Engineer: The target is the ribonuclease P protein component from Nitrosomonadales: MVQTFPRRYRISRREGFSQILKTRAQTTSWFAIHWEDGKAGHARLGVTVSKRVVPTAVGRNRIKRLIREQFRAISRHGLSRDIVVRLRKQPGKTERLEAGKVLTDAFKRILAVNE

The starting antibody Fv, numbered sequentially along each chain, is: VH: QVQLPESGPRLVKPSETLSLTCSVSGESDPLIDYWITWIRQHPGKGLEWIGNILPDGLTRYSPSLKTRLTISIDTSKNQFYLRLNSATAADTAVYYCAREEIPNVNRPNHNKYEYVWGQGTTVTVSS VL: DIVMTQSPLSLPVTPGEPASISCRSSQSLVDNSGRNLLDWYLQKPGQSPQLLIYLASKRFSGVPDRFSGSGSGTYFTLKISRVEAEDVGVYYCMQFMQLPFTFGQGTKVEIK

Computed backbone of the complex, before any changes:
């Protein structure tokens, strides 16, 4: 794979996970999606998945990867905003398509990507 | 209205574990999201942030307490717990829990900022 | 840690007069979107702290308009335009720019 998810599009924990998680969110049963204006000139993403929601490290990394891939697909022309996605509950097998749509729609709104 | 009673032993012996419970009541909406924050106030002194937790289990700890500190949740009881191991006299304080709502932009009144403190509970660490 | 320094530490007041409390941080509290990540609390005698001002300048729900907050970066001010007897207590500023979140030492406001 020539390119995945470069570090310049990631929010470092030193920079602000602690305070961005206190901001207002678009919140559903599966996700809380926090954001603030950014200075990078492009959108950035952080993802947090607690051990309580996903007990295994492998599972947490898989979910983070899926969220990052979906963000990358949407964020190329969006506003310069810093976004943190927090997983609140795993979607069940029959809920996965709806959960993916909810996440996509939230990214589009926060990044002001018209569709 | 949201209520946040704190409870636990008022006297703790040195080297034992300080254990407190914050019970959250009056909340019925599963989409409301909030931080439960533990703060303490030492006798005759100011306020110290201890740590916080989200209902999904994400936690943050004060670095000075982190090695002794556990903050946890039982969602079936809507209870949040503070455990501080190896207590010393320096841990004598009034302990508060506070609930800071995270506004949800998809809800009415999302511009309101809700913040509620419990009444506090005094813990003395003494022989 | 970000150190928060309040001045004065004790503030005797006469009802009806203005009061002013300052708070200085050891680092900037301005986030990427230009917000100042500072709150003001009042702890009345025998009570839990209560939020007065958030994001440096916004009054919390139910807080009288005689309270106002201002400042940016590293220097912040809480003002009470006309002090009332119910305003006595200890006032704290708190930063939430970075962990651990830290409070000022407090300013005790009391009637002369």
């Amino acid at each position: 794979m020539v390119q995945t998810f470069p570090r310049r599009y990631r929010i470092s924990r030193r920079e602000g996970f602690s305070q961005i998680l206190k901001t207002r969110a678009q919140t559903t049963s599966w996700f809380a999606i926090h954001w603030e204006d950014g200075k990078a000139g492009h959108a950035r993403l952080g993802v947090t998945v607690s051990k309580r929601v996903v007990p295994t490290a492998v599972g947490r990394n898989r979910i983070k990867r899926l969220i990052r891939e979906q963000f990358r697909a949407i964020s190329r022309h969006g506003l310069s905003r810093d976004i943190v996605v927090r997983l609140r509950k795993q979607p069940g097998k029959t809920e996965r398509l709806e959960a993916g749509k909810v996440l996509t729609d939230a990214f589009k709104r926060i990044l002001a990507v018209n569709e | 209205q949201v209520q946040l009673p704190e409870s636990g032993p008022r006297l703790v012996k040195p080297s034992e574990t300080l254990s407190l419970t914050c019970s959250v009541s009056g909340e019925s909406d599963p989409l409301i999201d909030y931080w439960i924050t533990w703060i303490r106030q030492h006798p005759g002194k100011g306020l110290e942030w201890i740590g916080n937790i989200l209902p999904d289990g994400l936690t943050r700890y004060s670095p000075s307490l982190k090695t002794r500190l556990t903050i946890s949740i039982d969602t079936s009881k809507n209870q949040f717990y503070l455990r501080l191991n190896s207590a010393t006299a320096a841990d004598t304080a009034v302990y508060y829990c506070a609930r800071e709502e995270i506004p949800n932009v998809n809800r009415p009144n999302h511009n309101k900022y809700e913040y509620v403190w419990g009444q506090g509970t005094t813990v003395t660490v003494s022989s | 840690d970000i150190v928060m320094t309040q001045s004065p530490l004790s503030l005797p007041v006469t009802p009806g007069e203005p009061a002013s409390i300052s708070c200085r941080s050891s680092q900037s509290l301005v986030d990427n979107s230009g917000r100042n990540l500072l709150d003001w609390y009042l702890q009345k005698p025998g009570q839990s702290p209560q939020l007065l001002i958030y994001l440096a300048s916004k009054r919390f729900s139910g807080v009288p308009d005689r309270f106002s907050g201002s400042g940016s970066g590293t220097y912040f001010t809480l003002k009470i335009s006309r002090v009332e007897a119910e305003d006595v207590g200890v006032y704290y500023c708190m930063q939430f720019m970075q962990l651990p979140f830290t409070f000022g030492q407090g300013t005790k406001v009391e009637i002369k």

Analyst: All structures and binding effects here come from computation, not laboratory measurement.

Engineer: The first trial is heavy-chain L31T/D56F with light-chain D31W. On the target, Leu31 rests against Thr28, Asp56 salt-bridges Arg86 and contacts Ser50 and Arg88, and Asp31 lies near the like-charged Glu36. Do these swaps make a better binder?

Analyst: No, a far worse one is predicted, with no reliable placement on the target. Phenylalanine cannot pair with Arg86, which may contribute. The starting design remains the reference, our best so far.

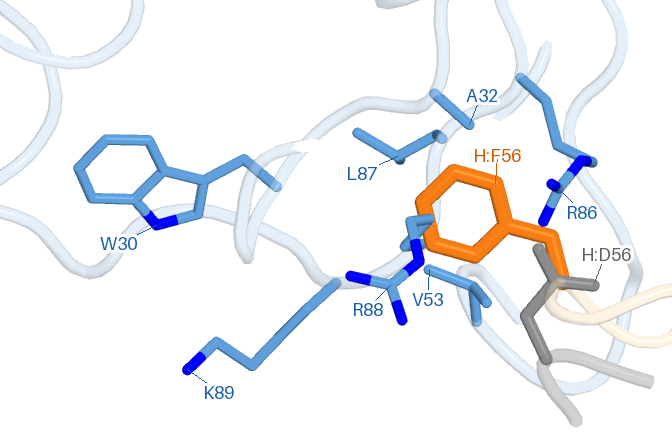
Heavy-chain D56F overlaid on the earlier pose near target Arg86 and Arg88, with old side chains gray, new ones orange and target residues blue. Here and below, any dashes link polar atoms that lie close in one sampled model; a bond that most other predictions lack is treated as absent in the text.

Engineer: Next is heavy-chain L31E with light-chain N32S. Leu31 contacts target Thr28, while Asn32 lies against target Lys39 and hydrogen-bonds to Asp82. Does this favour or disfavour binding?

Analyst: It strongly disfavours binding in the prediction. No dependable pose emerges, so the contacts cannot explain why, and neither swap can be blamed individually.

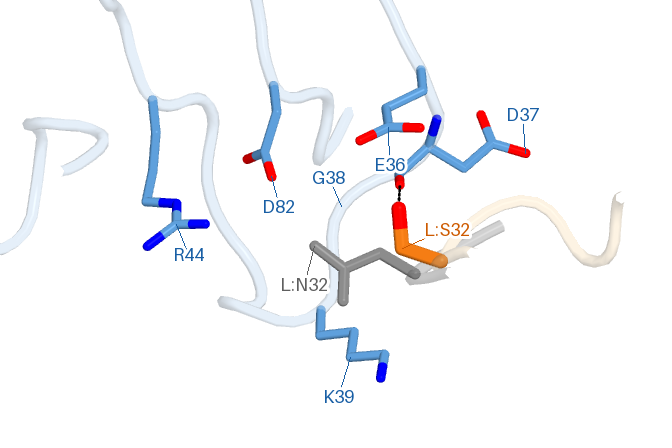
Light-chain N32S near target Lys39 and Asp82.

Engineer: Take heavy-chain I32K/R60G/I102E. On the target, Ile32 grazes Arg88, Arg60 brushes Phe17, Ser18 and Leu21, and Ile102 sits against Arg24 and His34. Is this variant a weaker or stronger partner?

Analyst: Weaker, the prediction suggests, and it docks differently. Glu102 salt-bridges target Arg86, Lys32 grazes target Arg52, and Gly60 has no lasting contact. The new salt bridge apparently doesn't repay the loss of the original fit.

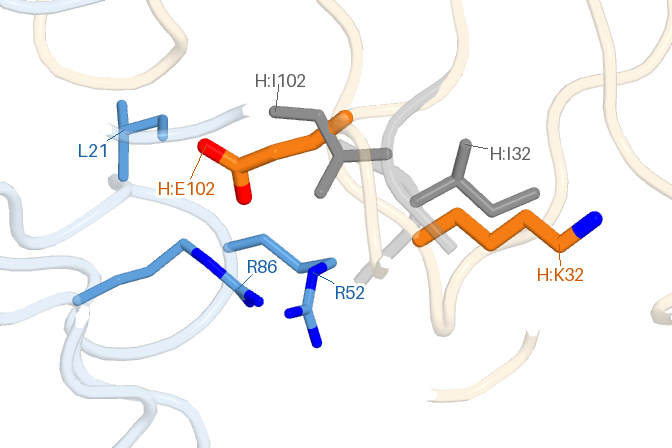
Heavy-chain I102E/I32K near target Arg86 and Arg52, with the old binder overlaid on the new pose.

Engineer: In heavy-chain W35R/I102S/P103L, Trp35 covers target Leu21 and hydrogen-bonds to its backbone. Ile102 contacts target Arg24 and His34, and Pro103 meets Arg24 and bonds backbone to backbone with Ala25. Is affinity better than the reference's?

Analyst: No, predicted affinity is much poorer, without a credible pose. Plausibly the swaps strip away nonpolar contact, loosen a proline-stiffened loop and add positive charge to face an already basic surface.

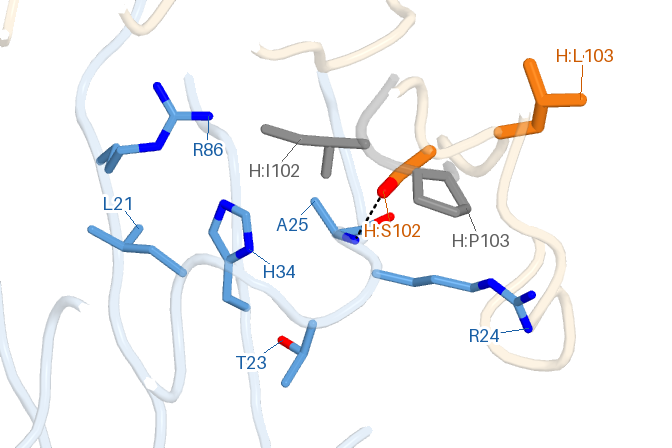
Heavy-chain I102S/P103L near target Arg24, Ala25 and His34.

Engineer: Now heavy-chain L31G/V105T with light-chain S33D. On the target, Leu31 touches Thr28, Val105 nestles among Arg24, Ala25, Gln26 and Trp35, and Ser33 skims Glu36 and Asp37. Harmful or helpful?

Analyst: Very harmful, by the prediction, which finds no settled pose. Asp33 would bring a negative charge toward those two target acids, so repulsion is one possible cause.

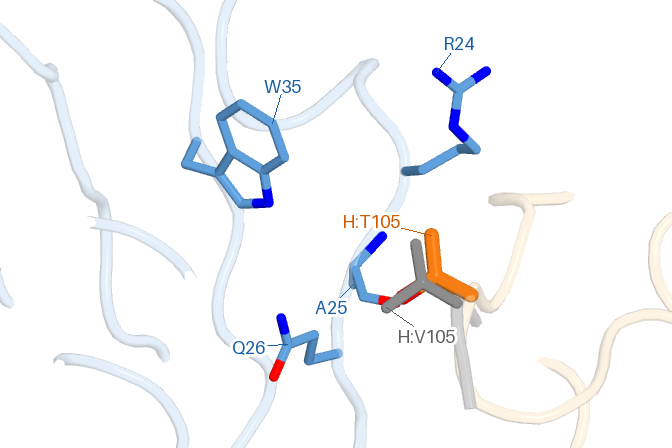
Heavy-chain V105T near target Arg24, Ala25, Gln26 and Trp35.

Engineer: Heavy-chain E100K/V105Q changes that valine again, along with Glu100, which salt-bridges target Lys22. Does it make a better binder?

Analyst: No, a worse one is expected. Gln105 keeps the backbone bond to target Ala25 but leaves Trp35, and Lys100 holds no stable contact. Despite small gains elsewhere, heavy-chain Trp35 loses its bond to target Leu21, and light-chain Arg35 its bridge to target Glu36. Reversing the charge opposite Lys22 is the likeliest cause.

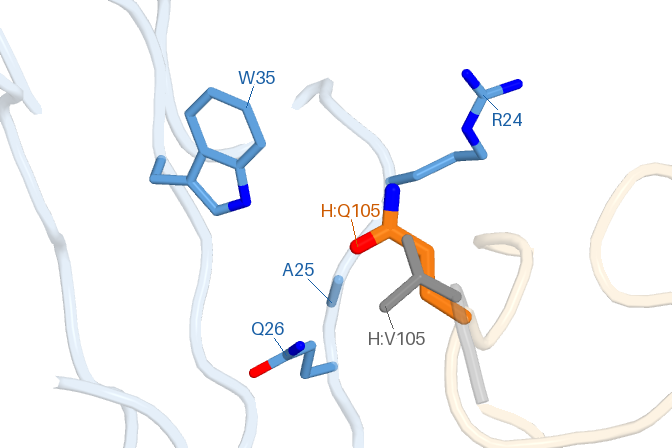
Heavy-chain V105Q beside target Arg24, Ala25, Gln26 and Trp35.

Engineer: Consider heavy-chain D56E/V105A with light-chain N32S. Asp56 pairs with target Arg86, Val105 lies along the target's Arg24 to Gln26 stretch and Trp35, and Asn32 contacts target Lys39 and Asp82. Is binding favoured or disfavoured?

Analyst: Favoured, the prediction says, and this becomes the reference. Glu56 keeps the Arg86 bridge and a backbone bond to target Ser50 while reaching Val53. Ala105 retains the backbone bond to Ala25, heavy-chain Asn106 now meets Gln26, and Ser32 only grazes Lys39. A longer acid and a smaller loop residue may fit more comfortably, but the credit can't be divided.

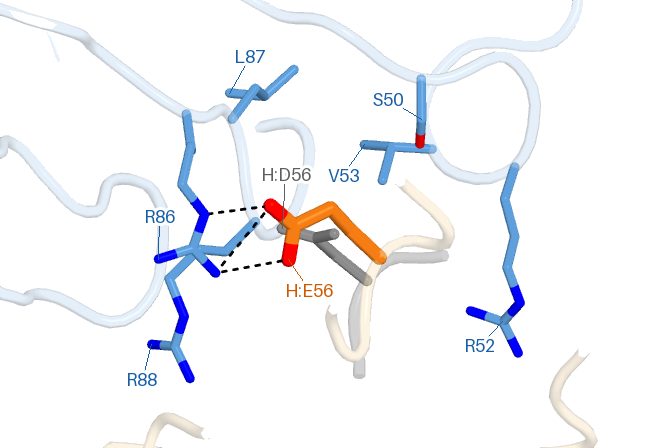
Heavy-chain D56E near target Ser50, Val53 and Arg86.

Engineer: Then comes heavy-chain E56Q/R60D with light-chain S32T. Glu56 bridges to target Arg86, Arg60 now leans on target Ser18, and Ser32 skims target Lys39. A weaker or stronger partner?

Analyst: Much weaker, it appears from the prediction, with no trustworthy pose. Glutamine has glutamate's size without its charge, so losing the salt bridge is a reasonable suspect.

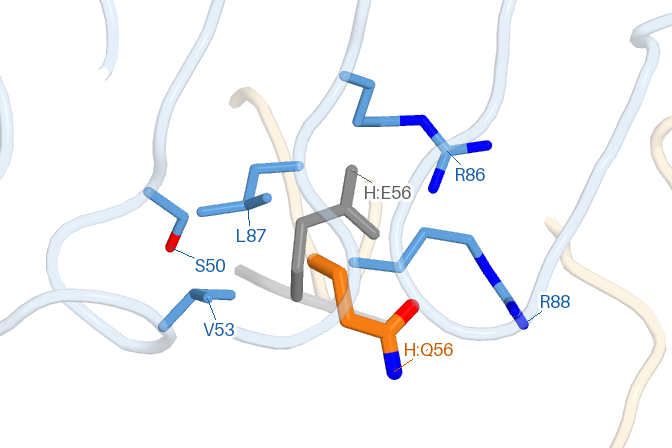
Heavy-chain E56Q near target Ser50, Val53 and Arg86.

Engineer: What about heavy-chain L58N/A105T with light-chain L37F? On the target, Leu58 brushes Leu21 and Thr48, Ala105 contacts Ala25, Gln26 and Trp35, and Leu37 rests on Gln19. Does affinity beat the reference's?

Analyst: No, computed affinity is poorer. Asn58 hydrogen-bonds to Thr48, Phe37 stays on Gln19, and Thr105 adds a bond to Ala25's backbone. However, Thr105 trades Gln26 and Trp35 for Arg24, which heavy-chain Ile102 loses. The added hydrogen bonds may not repay the shed water and disturbed packing.

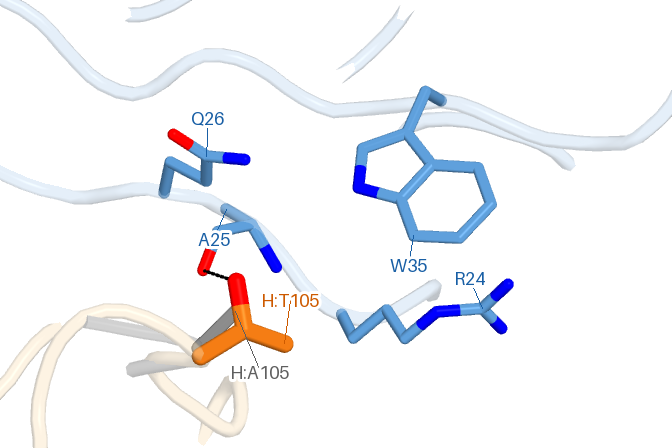
Heavy-chain A105T beside target Arg24, Ala25, Gln26 and Trp35.

Engineer: Next, heavy-chain E56Q/P103E with light-chain S33N. Glu56 pairs with target Arg86, Pro103 holds target Arg24 and Ala25, and Ser33 hydrogen-bonds to target Asp37's backbone. Is this harmful or helpful?

Analyst: Severely harmful, as modelled, and the placement is uncertain. Again a variant that neutralises heavy-chain position 56 fares badly, though losing the rigid proline could matter as much.

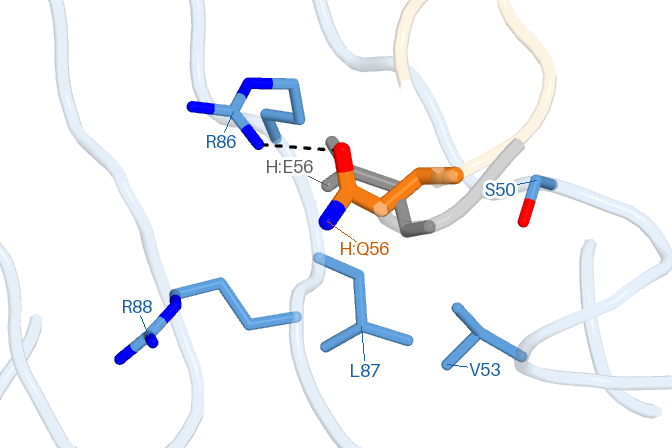
Heavy-chain E56Q near target Arg86 and Arg88.

Engineer: This trial combines heavy-chain S28T with light-chain D31S/M97R. Ser28 has no regular target contact, Asp31 grazes target Gln19, and Met97 bonds to Gln19 through its backbone. Is it a better binder?

Analyst: Yes, it is predicted to be, and it becomes the reference. Thr28 remains out of contact, Ser31 brushes target Glu36, and Arg97 brushes target Glu15 and Ser18, while heavy-chain Ile102 leaves target Arg24. Such light contacts explain little, although removing an acid near Glu36 and adding a base near Glu15 may improve the charge match.

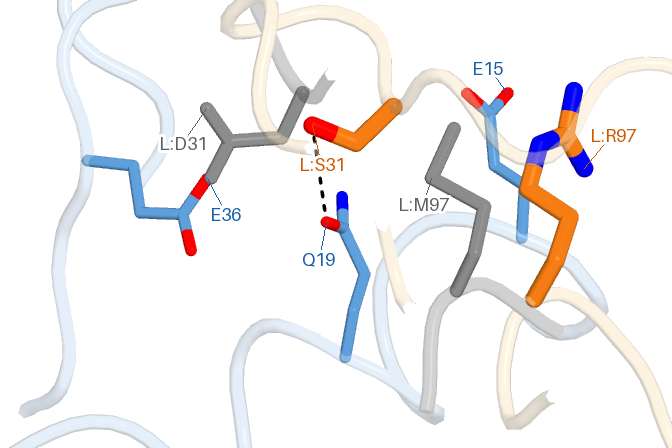
Light-chain M97R/D31S near target Glu15, Gln19 and Glu36.

Engineer: Now heavy-chain D33Y/N104S with light-chain G34S. Asp33 salt-bridges target Arg86, Asn104 lies against target Thr27 and bonds to its backbone, and Gly34 has no lasting contact. Does this favour or disfavour binding?

Analyst: It heavily disfavours predicted binding, leaving no convincing pose. Tyrosine probably hurts by replacing an acid at Arg86 with a bulky neutral ring, and serine may be too short to reach Thr27.

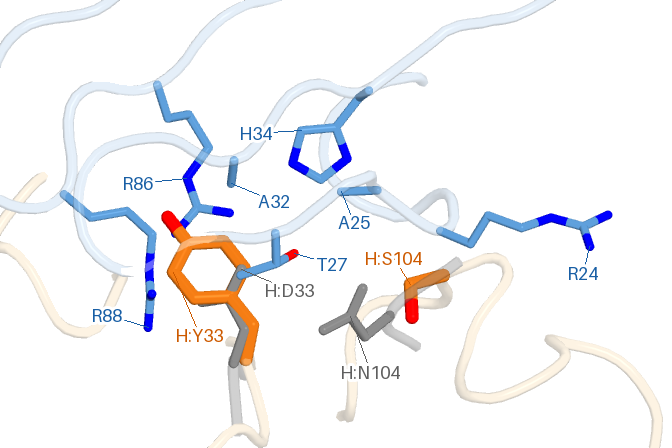
Heavy-chain D33Y/N104S overlaid on the earlier pose near target Arg86 and Thr27.

Engineer: For heavy-chain N111T with light-chain S33T, Asn111 makes no steady contact and Ser33 skims target Glu36 and Asp37. Is the variant weaker or stronger?

Analyst: Apparently neither, by the prediction, so the reference stays. Thr111 remains uninvolved, Thr33 rests against both acids and hydrogen-bonds to Glu36, and heavy-chain Asn106 bonds to target Thr27's backbone. Either small hydroxyl side chain seems to suit this acidic spot.

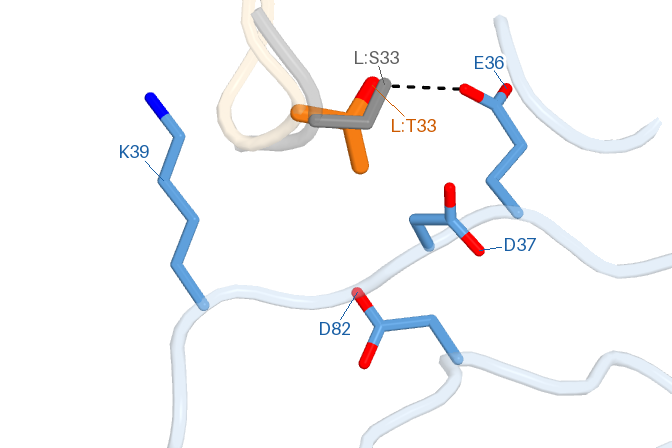
Light-chain S33T beside target Glu36 and Asp37.

Engineer: Take heavy-chain D33Y/H110E with light-chain L99Q. Asp33 pairs with target Arg86, His110 has no consistent contact, and Leu99 just reaches target Ser18. Is affinity better than the reference's?

Analyst: No, expected affinity is far poorer, with no secure pose. D33Y has now fared badly with different companions, which strengthens the case for the Arg86 bridge without isolating it.

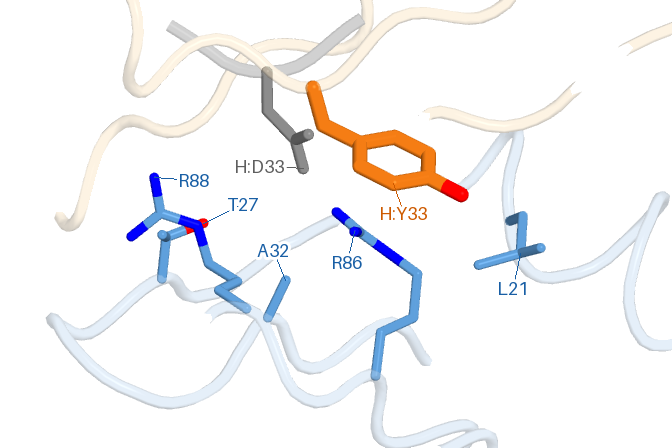
Heavy-chain D33Y near target Arg86 and Arg88.

Engineer: In heavy-chain L31E/R60F, Leu31 sits on target Thr28, and Arg60 brushes target Phe17, Ser18 and Leu21. Harmful or helpful?

Analyst: Helpful, the prediction indicates, and this is the new reference. Glu31 salt-bridges target Arg88 and hydrogen-bonds to Ser29, while Phe60 settles against Ser18 and Leu21. Heavy-chain Trp35 gains contact with target Lys22, though heavy-chain Glu56 leaves target Arg88 and Ala105 leaves target Trp35. An acid facing arginine and a ring against leucine both plausibly help. Yet L31E with light-chain N32S fared very badly earlier, and both are present here, so their effect evidently depends on the surrounding sequence.

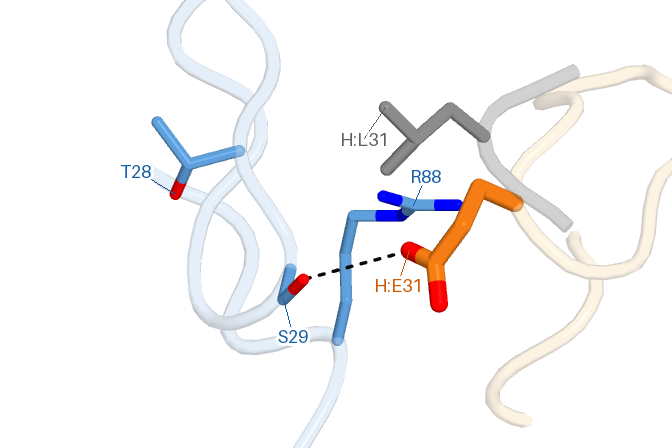
Heavy-chain L31E near target Thr28, Ser29 and Arg88.

Engineer: Heavy-chain N109S/H110G/Y113T changes CDR-H3 residues that make no sustained target contact. Does it make a better binder?

Analyst: No, it's predicted to be about the same, so the reference stands. The replacements also stay clear of the target, which probably explains the tolerance. Heavy-chain Ala105 regains target Trp35, while heavy-chain Glu31 loses its bond to target Ser29.

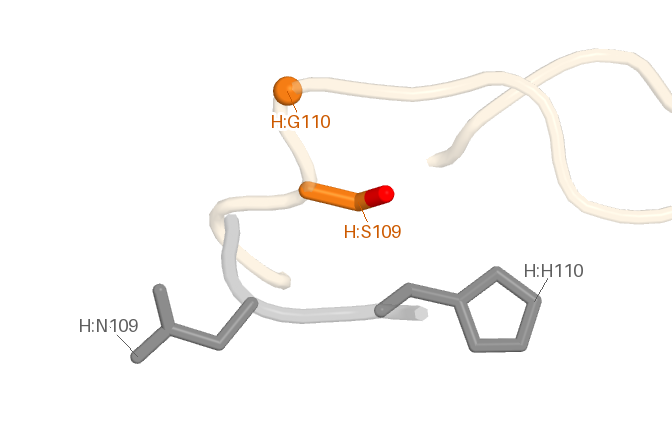
Heavy-chain N109S/H110G, with no target residue near enough to draw.

Engineer: Which design is best overall?

Analyst: The one carrying heavy-chain S28T/L31E/D56E/R60F/V105A and light-chain D31S/N32S/M97R. It is predicted to bind far better than the start, with a confidently modelled interface: VH: QVQLPESGPRLVKPSETLSLTCSVSGETDPEIDYWITWIRQHPGKGLEWIGNILPEGLTFYSPSLKTRLTISIDTSKNQFYLRLNSATAADTAVYYCAREEIPNANRPNHNKYEYVWGQGTTVTVSS VL: DIVMTQSPLSLPVTPGEPASISCRSSQSLVSSSGRNLLDWYLQKPGQSPQLLIYLASKRFSGVPDRFSGSGSGTYFTLKISRVEAEDVGVYYCMQFRQLPFTFGQGTKVEIK

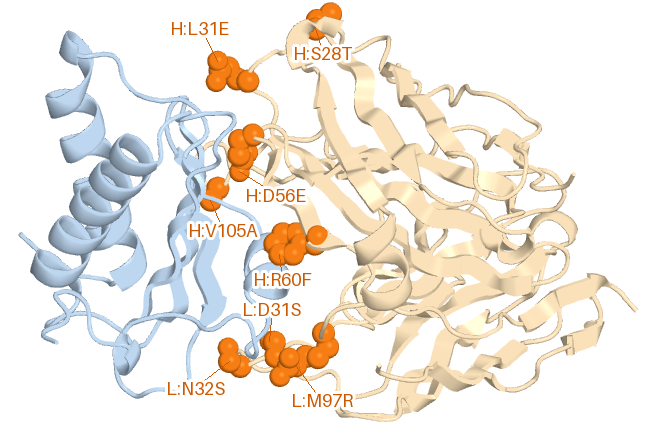
The final complex, with the target pale blue, the binder pale orange and side chains changed from the start as orange spheres.

Engineer: What does this target want from a binder?

Analyst: The predictions favour acids facing its basic residues: heavy-chain Asp33 and Glu56 at target Arg86, Glu31 at target Arg88, and Glu100 at target Lys22. They favour aromatic heavy-chain Trp35 and Phe60 against target Leu21. Along target Arg24 to Thr27, they favour a CDR-H3 that pairs through its backbone, with rigid Pro103, hydrogen-bonding Asn104 and small Ala105, while neighbouring Ile102 covers target His34. Near target Glu36 and Asp37, small, neutral hydroxyl side chains suit light-chain positions 31 to 33.

They argue against neutralising or reversing those heavy-chain acids, replacing heavy-chain Trp35 or Pro103, or adding negative charge beside target Glu36. Because swaps came in groups, these preferences remain inferences, and an extra hydrogen bond or salt bridge does not by itself mean better predicted binding.